Client: The target is a FeoC-like transcriptional regulator from Alphaproteobacteria, and the binder is a 64-residue minibinder.

Target sequence: MPLMLDLKTHIDAQDSVSVTDLSYRFGISPDAVRGMLQHWIRKGAIEKQIQPLPCGGCTVSNLCSSCSVPSETEYYVPVLAD

Starting design: SFLAGMSDDDLVGYILYRILEAIKYLAERQGIELSREEIDKINQKILDIIDAIMAELKAKGLLN

Predicted structure:
Amino acid sequence: MPLMLDLKTHIDAQDSVSVTDLSYRFGISPDAVRGMLQHWIRKGAIEKQIQPLPCGGCTVSNLCSSCSVPSETEYYVPVLAD
Amino acid sequence: SFLAGMSDDDLVGYILYRILEAIKYLAERQGIELSREEIDKINQKILDIIDAIMAELKAKGLLN
């Protein structure tokens, strides 16, 4: 099964993914997921994002309830070539 | 037919996965704890080696 292409396709479809989500979905360790993501980052296909500690992402939510979630939130987004 | 359906990107990912898992296994057997930073460096080295070998083969005309 072509895992790397499936990984990229999933990231494109979800717009934002975490390592934990990819690890669970594809049944591979988070460490291996990070390595595979590094490959795509080198190709310029995805970007690594790190959620800021301030609650900057709650502007459209009714409440800032998500600001209490885990302190380490790295995620990956596709590089748009539109 | 599994390998016949794999792109170059899939082959790189497969190689990286196998090497990383083997290194983690060896470290575990020896009681060595690898931090996330150390694992990230290992992944970078694996990708660097793959890229370097492919570039060397191309430079030697084996992919001419």

How does this design sit on the target?

Consultant: It uses two helices. On the first, D9 and D10 hydrogen-bond to target H39 and the backbone of M4 and L5, respectively, while binder L16, Y17 and L20 cover target D31, A32, G35 and M36. On the second, L47 rests against target Q38, H39 and R42, and binder D48 and D51 form salt bridges with that arginine.

All structures and binding effects here are computed, not measured. Each mutant is compared with the template, meaning the best design so far.

Client: Does L47F weaken or strengthen the association with the target?

Consultant: It is predicted to weaken it. The ring keeps leucine's contacts with target Q38, H39 and R42 and reaches G35, but binder Q44 loses its backbone hydrogen bond to target R42. The extra bulk may disturb how the helices fit together.

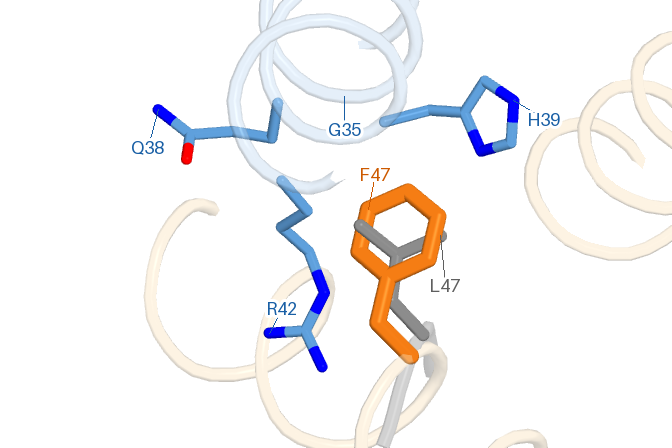
L47F beside target G35, Q38, H39 and R42, with the old side chain gray, the new one orange and target residues blue. Here and below, any dashes link polar atoms that lie close in one sampled model; the text follows the consensus of the predictions, so the two can differ.

Client: Is R36K a gain or a loss for binding?

Consultant: A wash, by prediction. Lysine on the second helix gives up the salt bridge to target E74 and stays near the positive target R34. Binder D40 gains a salt bridge with R34, which may compensate.

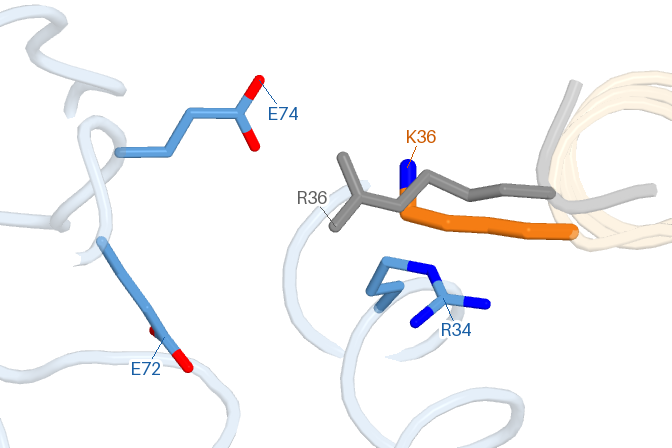
R36K with target R34, E72 and E74.

Client: Which direction does binding move with F2A?

Consultant: Nowhere; predicted binding stays flat. Neither side chain at this binder loop position makes lasting contact with the target.

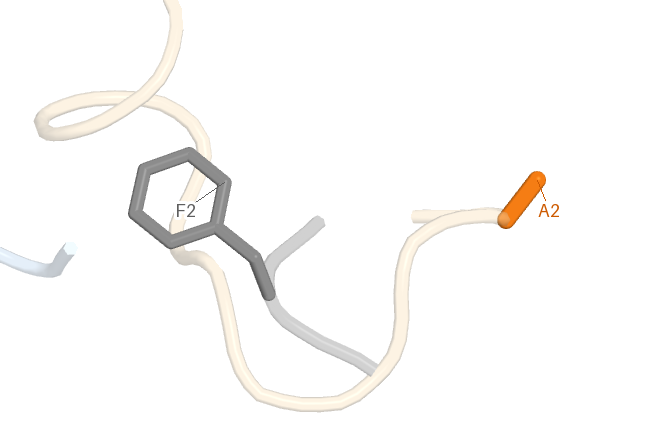
F2A, with the old binder laid onto the new pose and no target residue near enough to draw.

Client: Does Q44Y weaken or strengthen the association?

Consultant: Neither, as modelled. On the second helix, tyrosine keeps the hydrogen bond to target Q38 and the backbone bond to R42. Glutamine's side-chain bond to that arginine disappears, apparently at little cost.

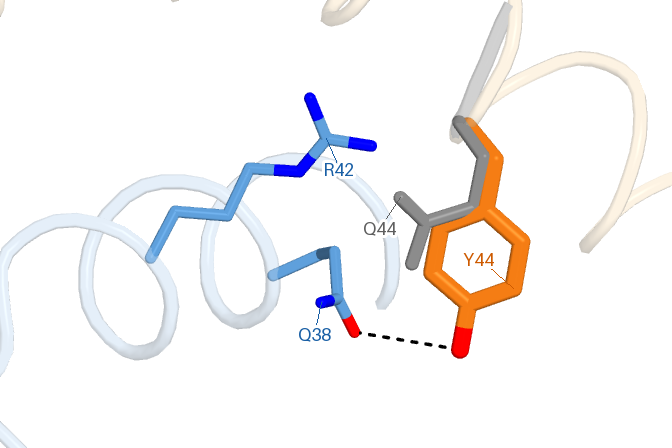
Q44Y with target Q38 and R42.

Client: Is D10M a gain or a loss, in your view?

Consultant: A predicted loss. Methionine still touches target P2 and L5, but drops aspartate's hydrogen bonds to the backbone of M4 and L5. A carboxylate suits the exposed amides at the start of a helix, and nonpolar contact probably cannot replace it.

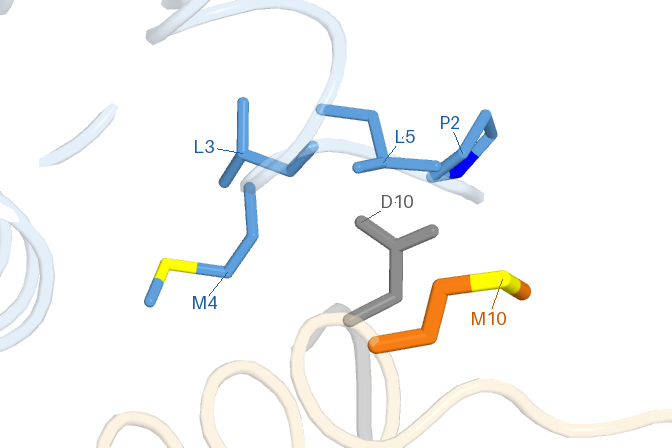
D10M with target P2, L3, M4 and L5.

Client: Which way does binding move with L47Y?

Consultant: Downward, in the predictions. Tyrosine retains leucine's contacts and hydrogen-bonds to the backbone of target G35. However, binder L20 leaves target A32, and binder N43 and Q44 lose backbone-mediated bonds to target D31 and R42. As with phenylalanine, a large ring seems to unsettle the surrounding interface.

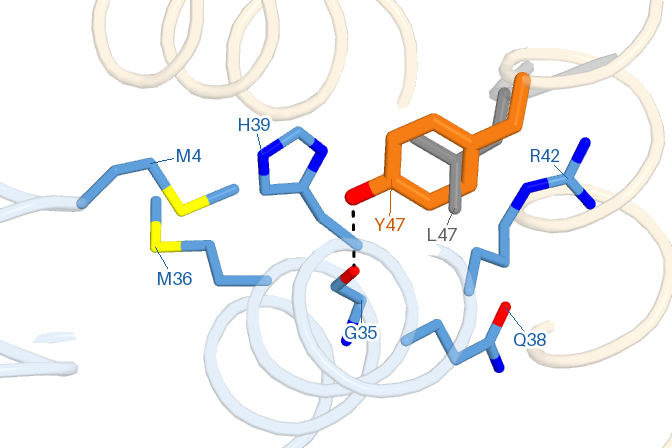
L47Y with target M4, G35, M36, Q38, H39 and R42.

Client: Does L20H weaken or strengthen the association?

Consultant: It strengthens the predicted association, and this mutant becomes the template. Histidine on the first helix lies against target D31 and A32, as leucine does. Binder L16 gains target M36, while binder Y17 loses target A32 and binder K24 loses its salt bridge to D31. A polar ring may suit this acidic edge better, though the contacts alone don't explain the gain.

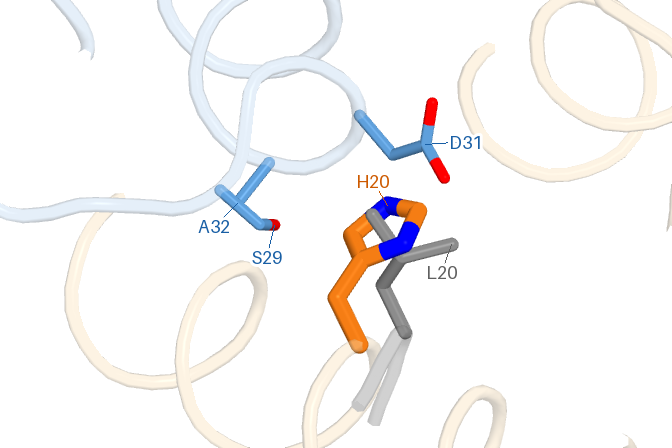
L20H with target S29, D31 and A32.

Client: Would you call Q44D a gain or a loss?

Consultant: Seemingly neither, as computed. Aspartate abandons target Q38 but forms a salt bridge with R42 and keeps the backbone bond there, plausibly an even trade.

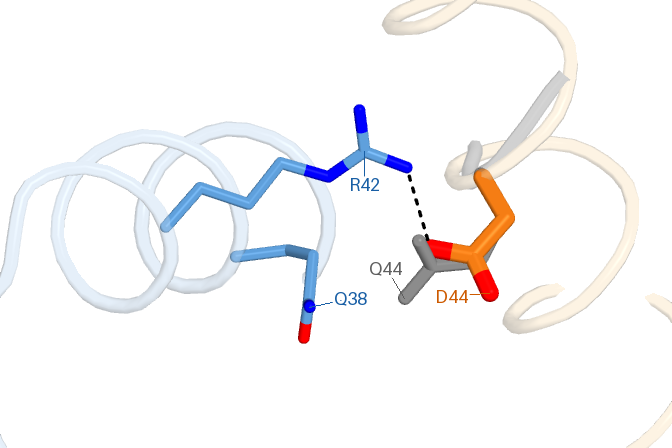
Q44D with target Q38 and R42.

Client: Which direction does binding move with D9M+L16Y?

Consultant: Steeply downward, by prediction. Both sit on the first helix. Methionine keeps target W40 and adds M4, but sacrifices aspartate's hydrogen bond to H39 and salt bridge with K43. Tyrosine keeps target G35 and M36 and adds A32, hydrogen-bonding to its backbone. Elsewhere, binder D10 loses its bond to target M4, and binder V12 and L47 lose target H39 and R42, respectively. Removing D9's polar contacts is a plausible cause, but neither mutation appears alone.

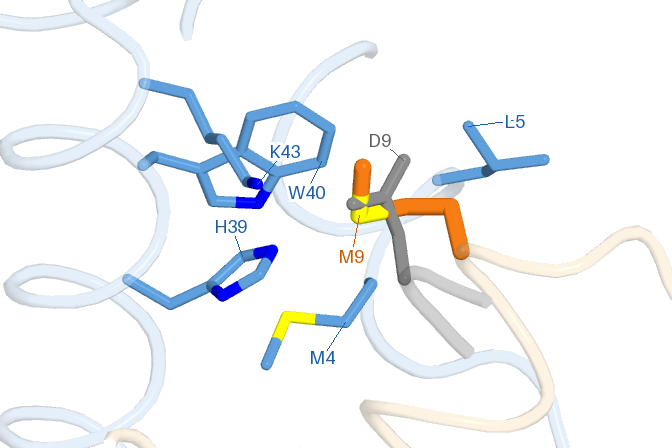
D9M with target M4, L5, H39, W40 and K43.

Client: Does V12T weaken or strengthen the association?

Consultant: It is expected to do neither. Threonine resembles valine in shape and leans on target H39 from the same first-helix position, so its hydroxyl seems to add little.

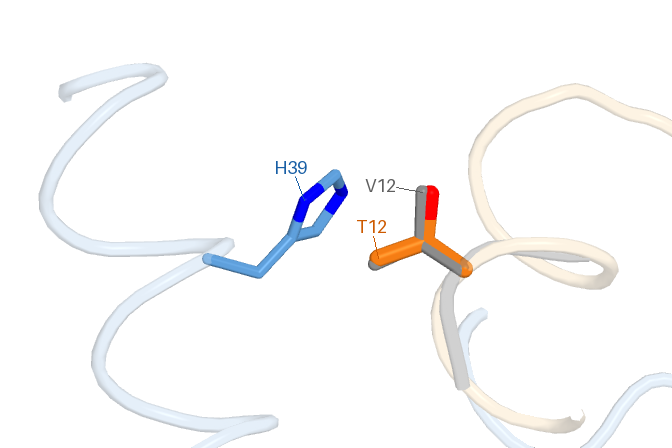
V12T with target H39.

Client: Is Q44N a gain or a loss?

Consultant: A wash in the predictions. The shorter amide no longer reaches target Q38 but still hydrogen-bonds to R42, suggesting that this position can do without Q38.

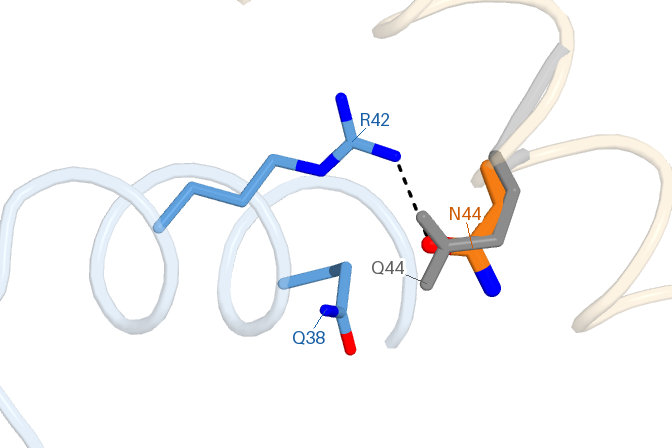
Q44N with target Q38 and R42.

Client: Where does binding go with Q44W?

Consultant: Computed binding stays level. Tryptophan lies against target Q38 and R42 without glutamine's hydrogen bonds. Binder D40 picks up a bond to Q38, while binder L47 loses touch with R42. Position 44 appears to accept quite different chemistry.

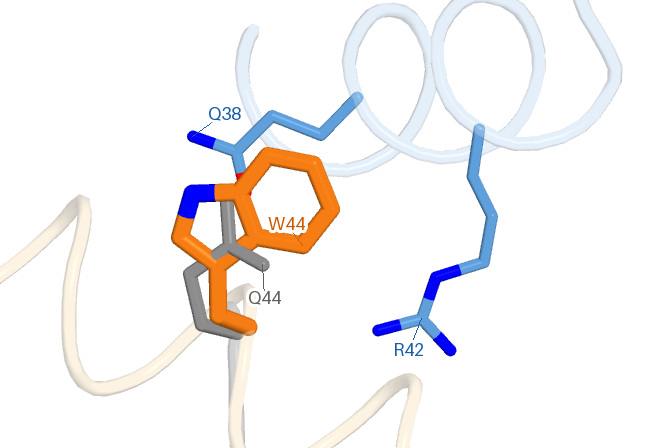
Q44W with target Q38 and R42.

Client: Does L16F+A52V weaken or strengthen the association?

Consultant: It strengthens it, as modelled, and both mutations join L20H in the template. Phenylalanine extends leucine's coverage of target G35 and M36 to A32, and neighbouring binder Y17 gains target I28, A32 and M36. Position 52, on the second helix, has no persistent target contact before or after. A ring lying over small glycine and alanine residues is an appealing explanation, but the two mutations' effects cannot be separated.

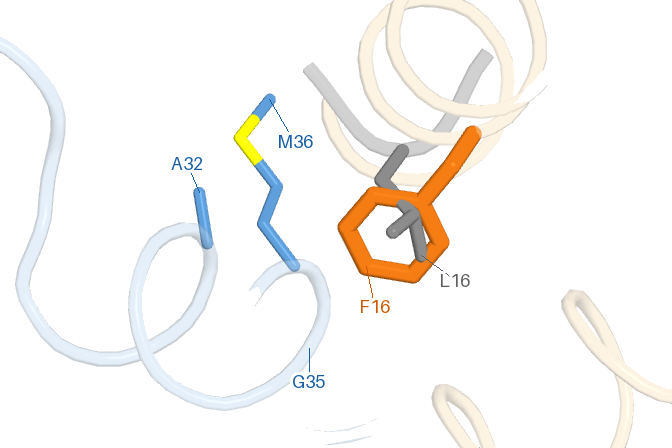
L16F with target A32, G35 and M36.

Client: Is L62I a gain or a loss for binding?

Consultant: A predicted gain, so it enters the template. Neither residue at this loop position stays in contact with the target. Elsewhere, binder H20 gains a hydrogen bond to the backbone of target A32, and binder D10 exchanges target P2 for L3. Any effect is presumably indirect, and the contacts don't reveal how it arises.

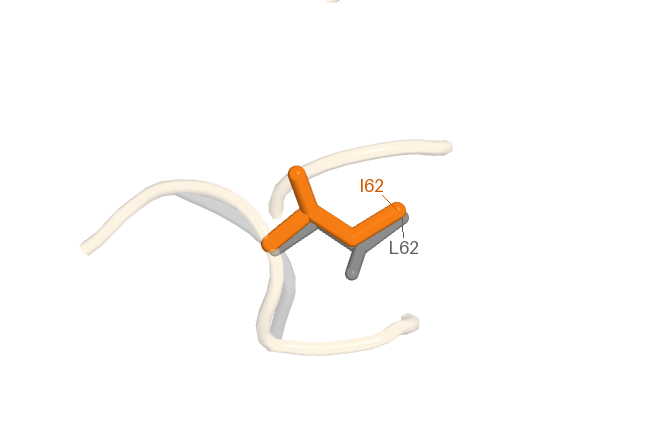
L62I, with no target residue near enough to draw.

Client: Which direction does binding move with R36K on this template?

Consultant: Nowhere, according to the predictions. Again the salt bridge to target E74 goes, and binder D40 pairs with target R34. Lysine also avoids the like charge of target K48, while binder H20 loses its bond to target A32. These changes may cancel.

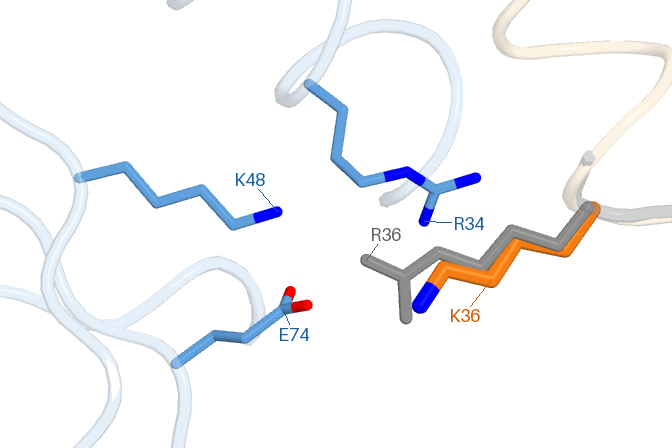
R36K with target R34, K48 and E74.

Client: Does E21V weaken or strengthen the association?

Consultant: Neither, as computed. In this template, the first-helix glutamate only grazes target S29 and A32, and valine makes no lasting contact, so there is probably little to lose.

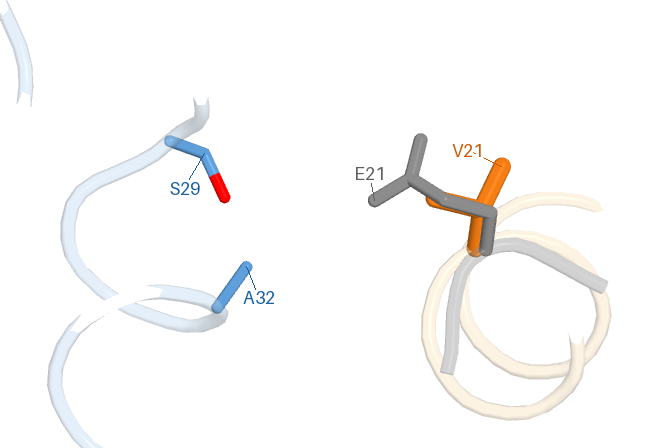
E21V with target S29 and A32.

Client: Which design comes out best overall?

Consultant: The one carrying L16F+L20H+A52V+L62I. It is predicted to bind far better than the start, and its interface is modelled with confidence.

Final design: SFLAGMSDDDLVGYIFYRIHEAIKYLAERQGIELSREEIDKINQKILDIIDVIMAELKAKGILN

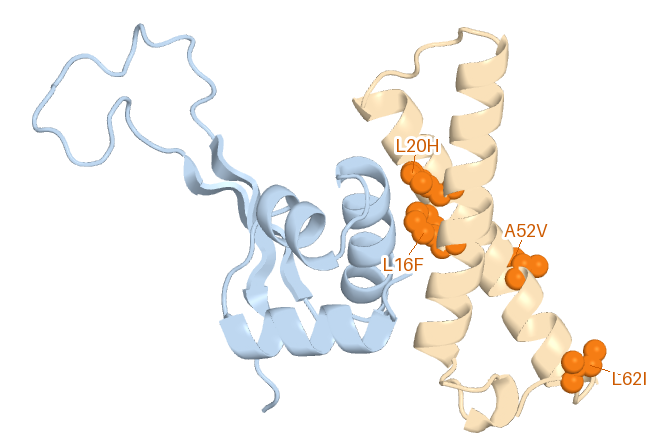
The whole final complex, with the target pale blue, the binder pale orange and side chains that differ from the start as orange spheres.

Client: What does this target want from a binder?

Consultant: The predictions favor a nonpolar centre bordered by polar anchors. On the binder's first helix, they favor aspartate at 10 for the backbone of target M4 and L5. The best design also keeps D9 against target H39 and K43, spreads F16 and Y17 over the target patch around A32, and sets H20 beside target D31. Histidine improves predicted binding by itself, whereas F16 is supported only together with V52.

On the second helix, the predictions favor leucine at 47 against target Q38, H39 and R42. Binder N43 bonds to the backbone of target D31, and binder K24, D48 and D51 supply salt bridges, although no mutant probes these four. Away from the interface, isoleucine is favored at 62 for unclear reasons. The substitutions at binder positions 2, 12, 21, 36 and 44 leave predicted binding about the same.

What the predictions disfavor is phenylalanine or tyrosine at 47, methionine at 10 and, most strongly, D9M+L16Y. Each costs existing hydrogen bonds, so weigh any new contact against what it displaces.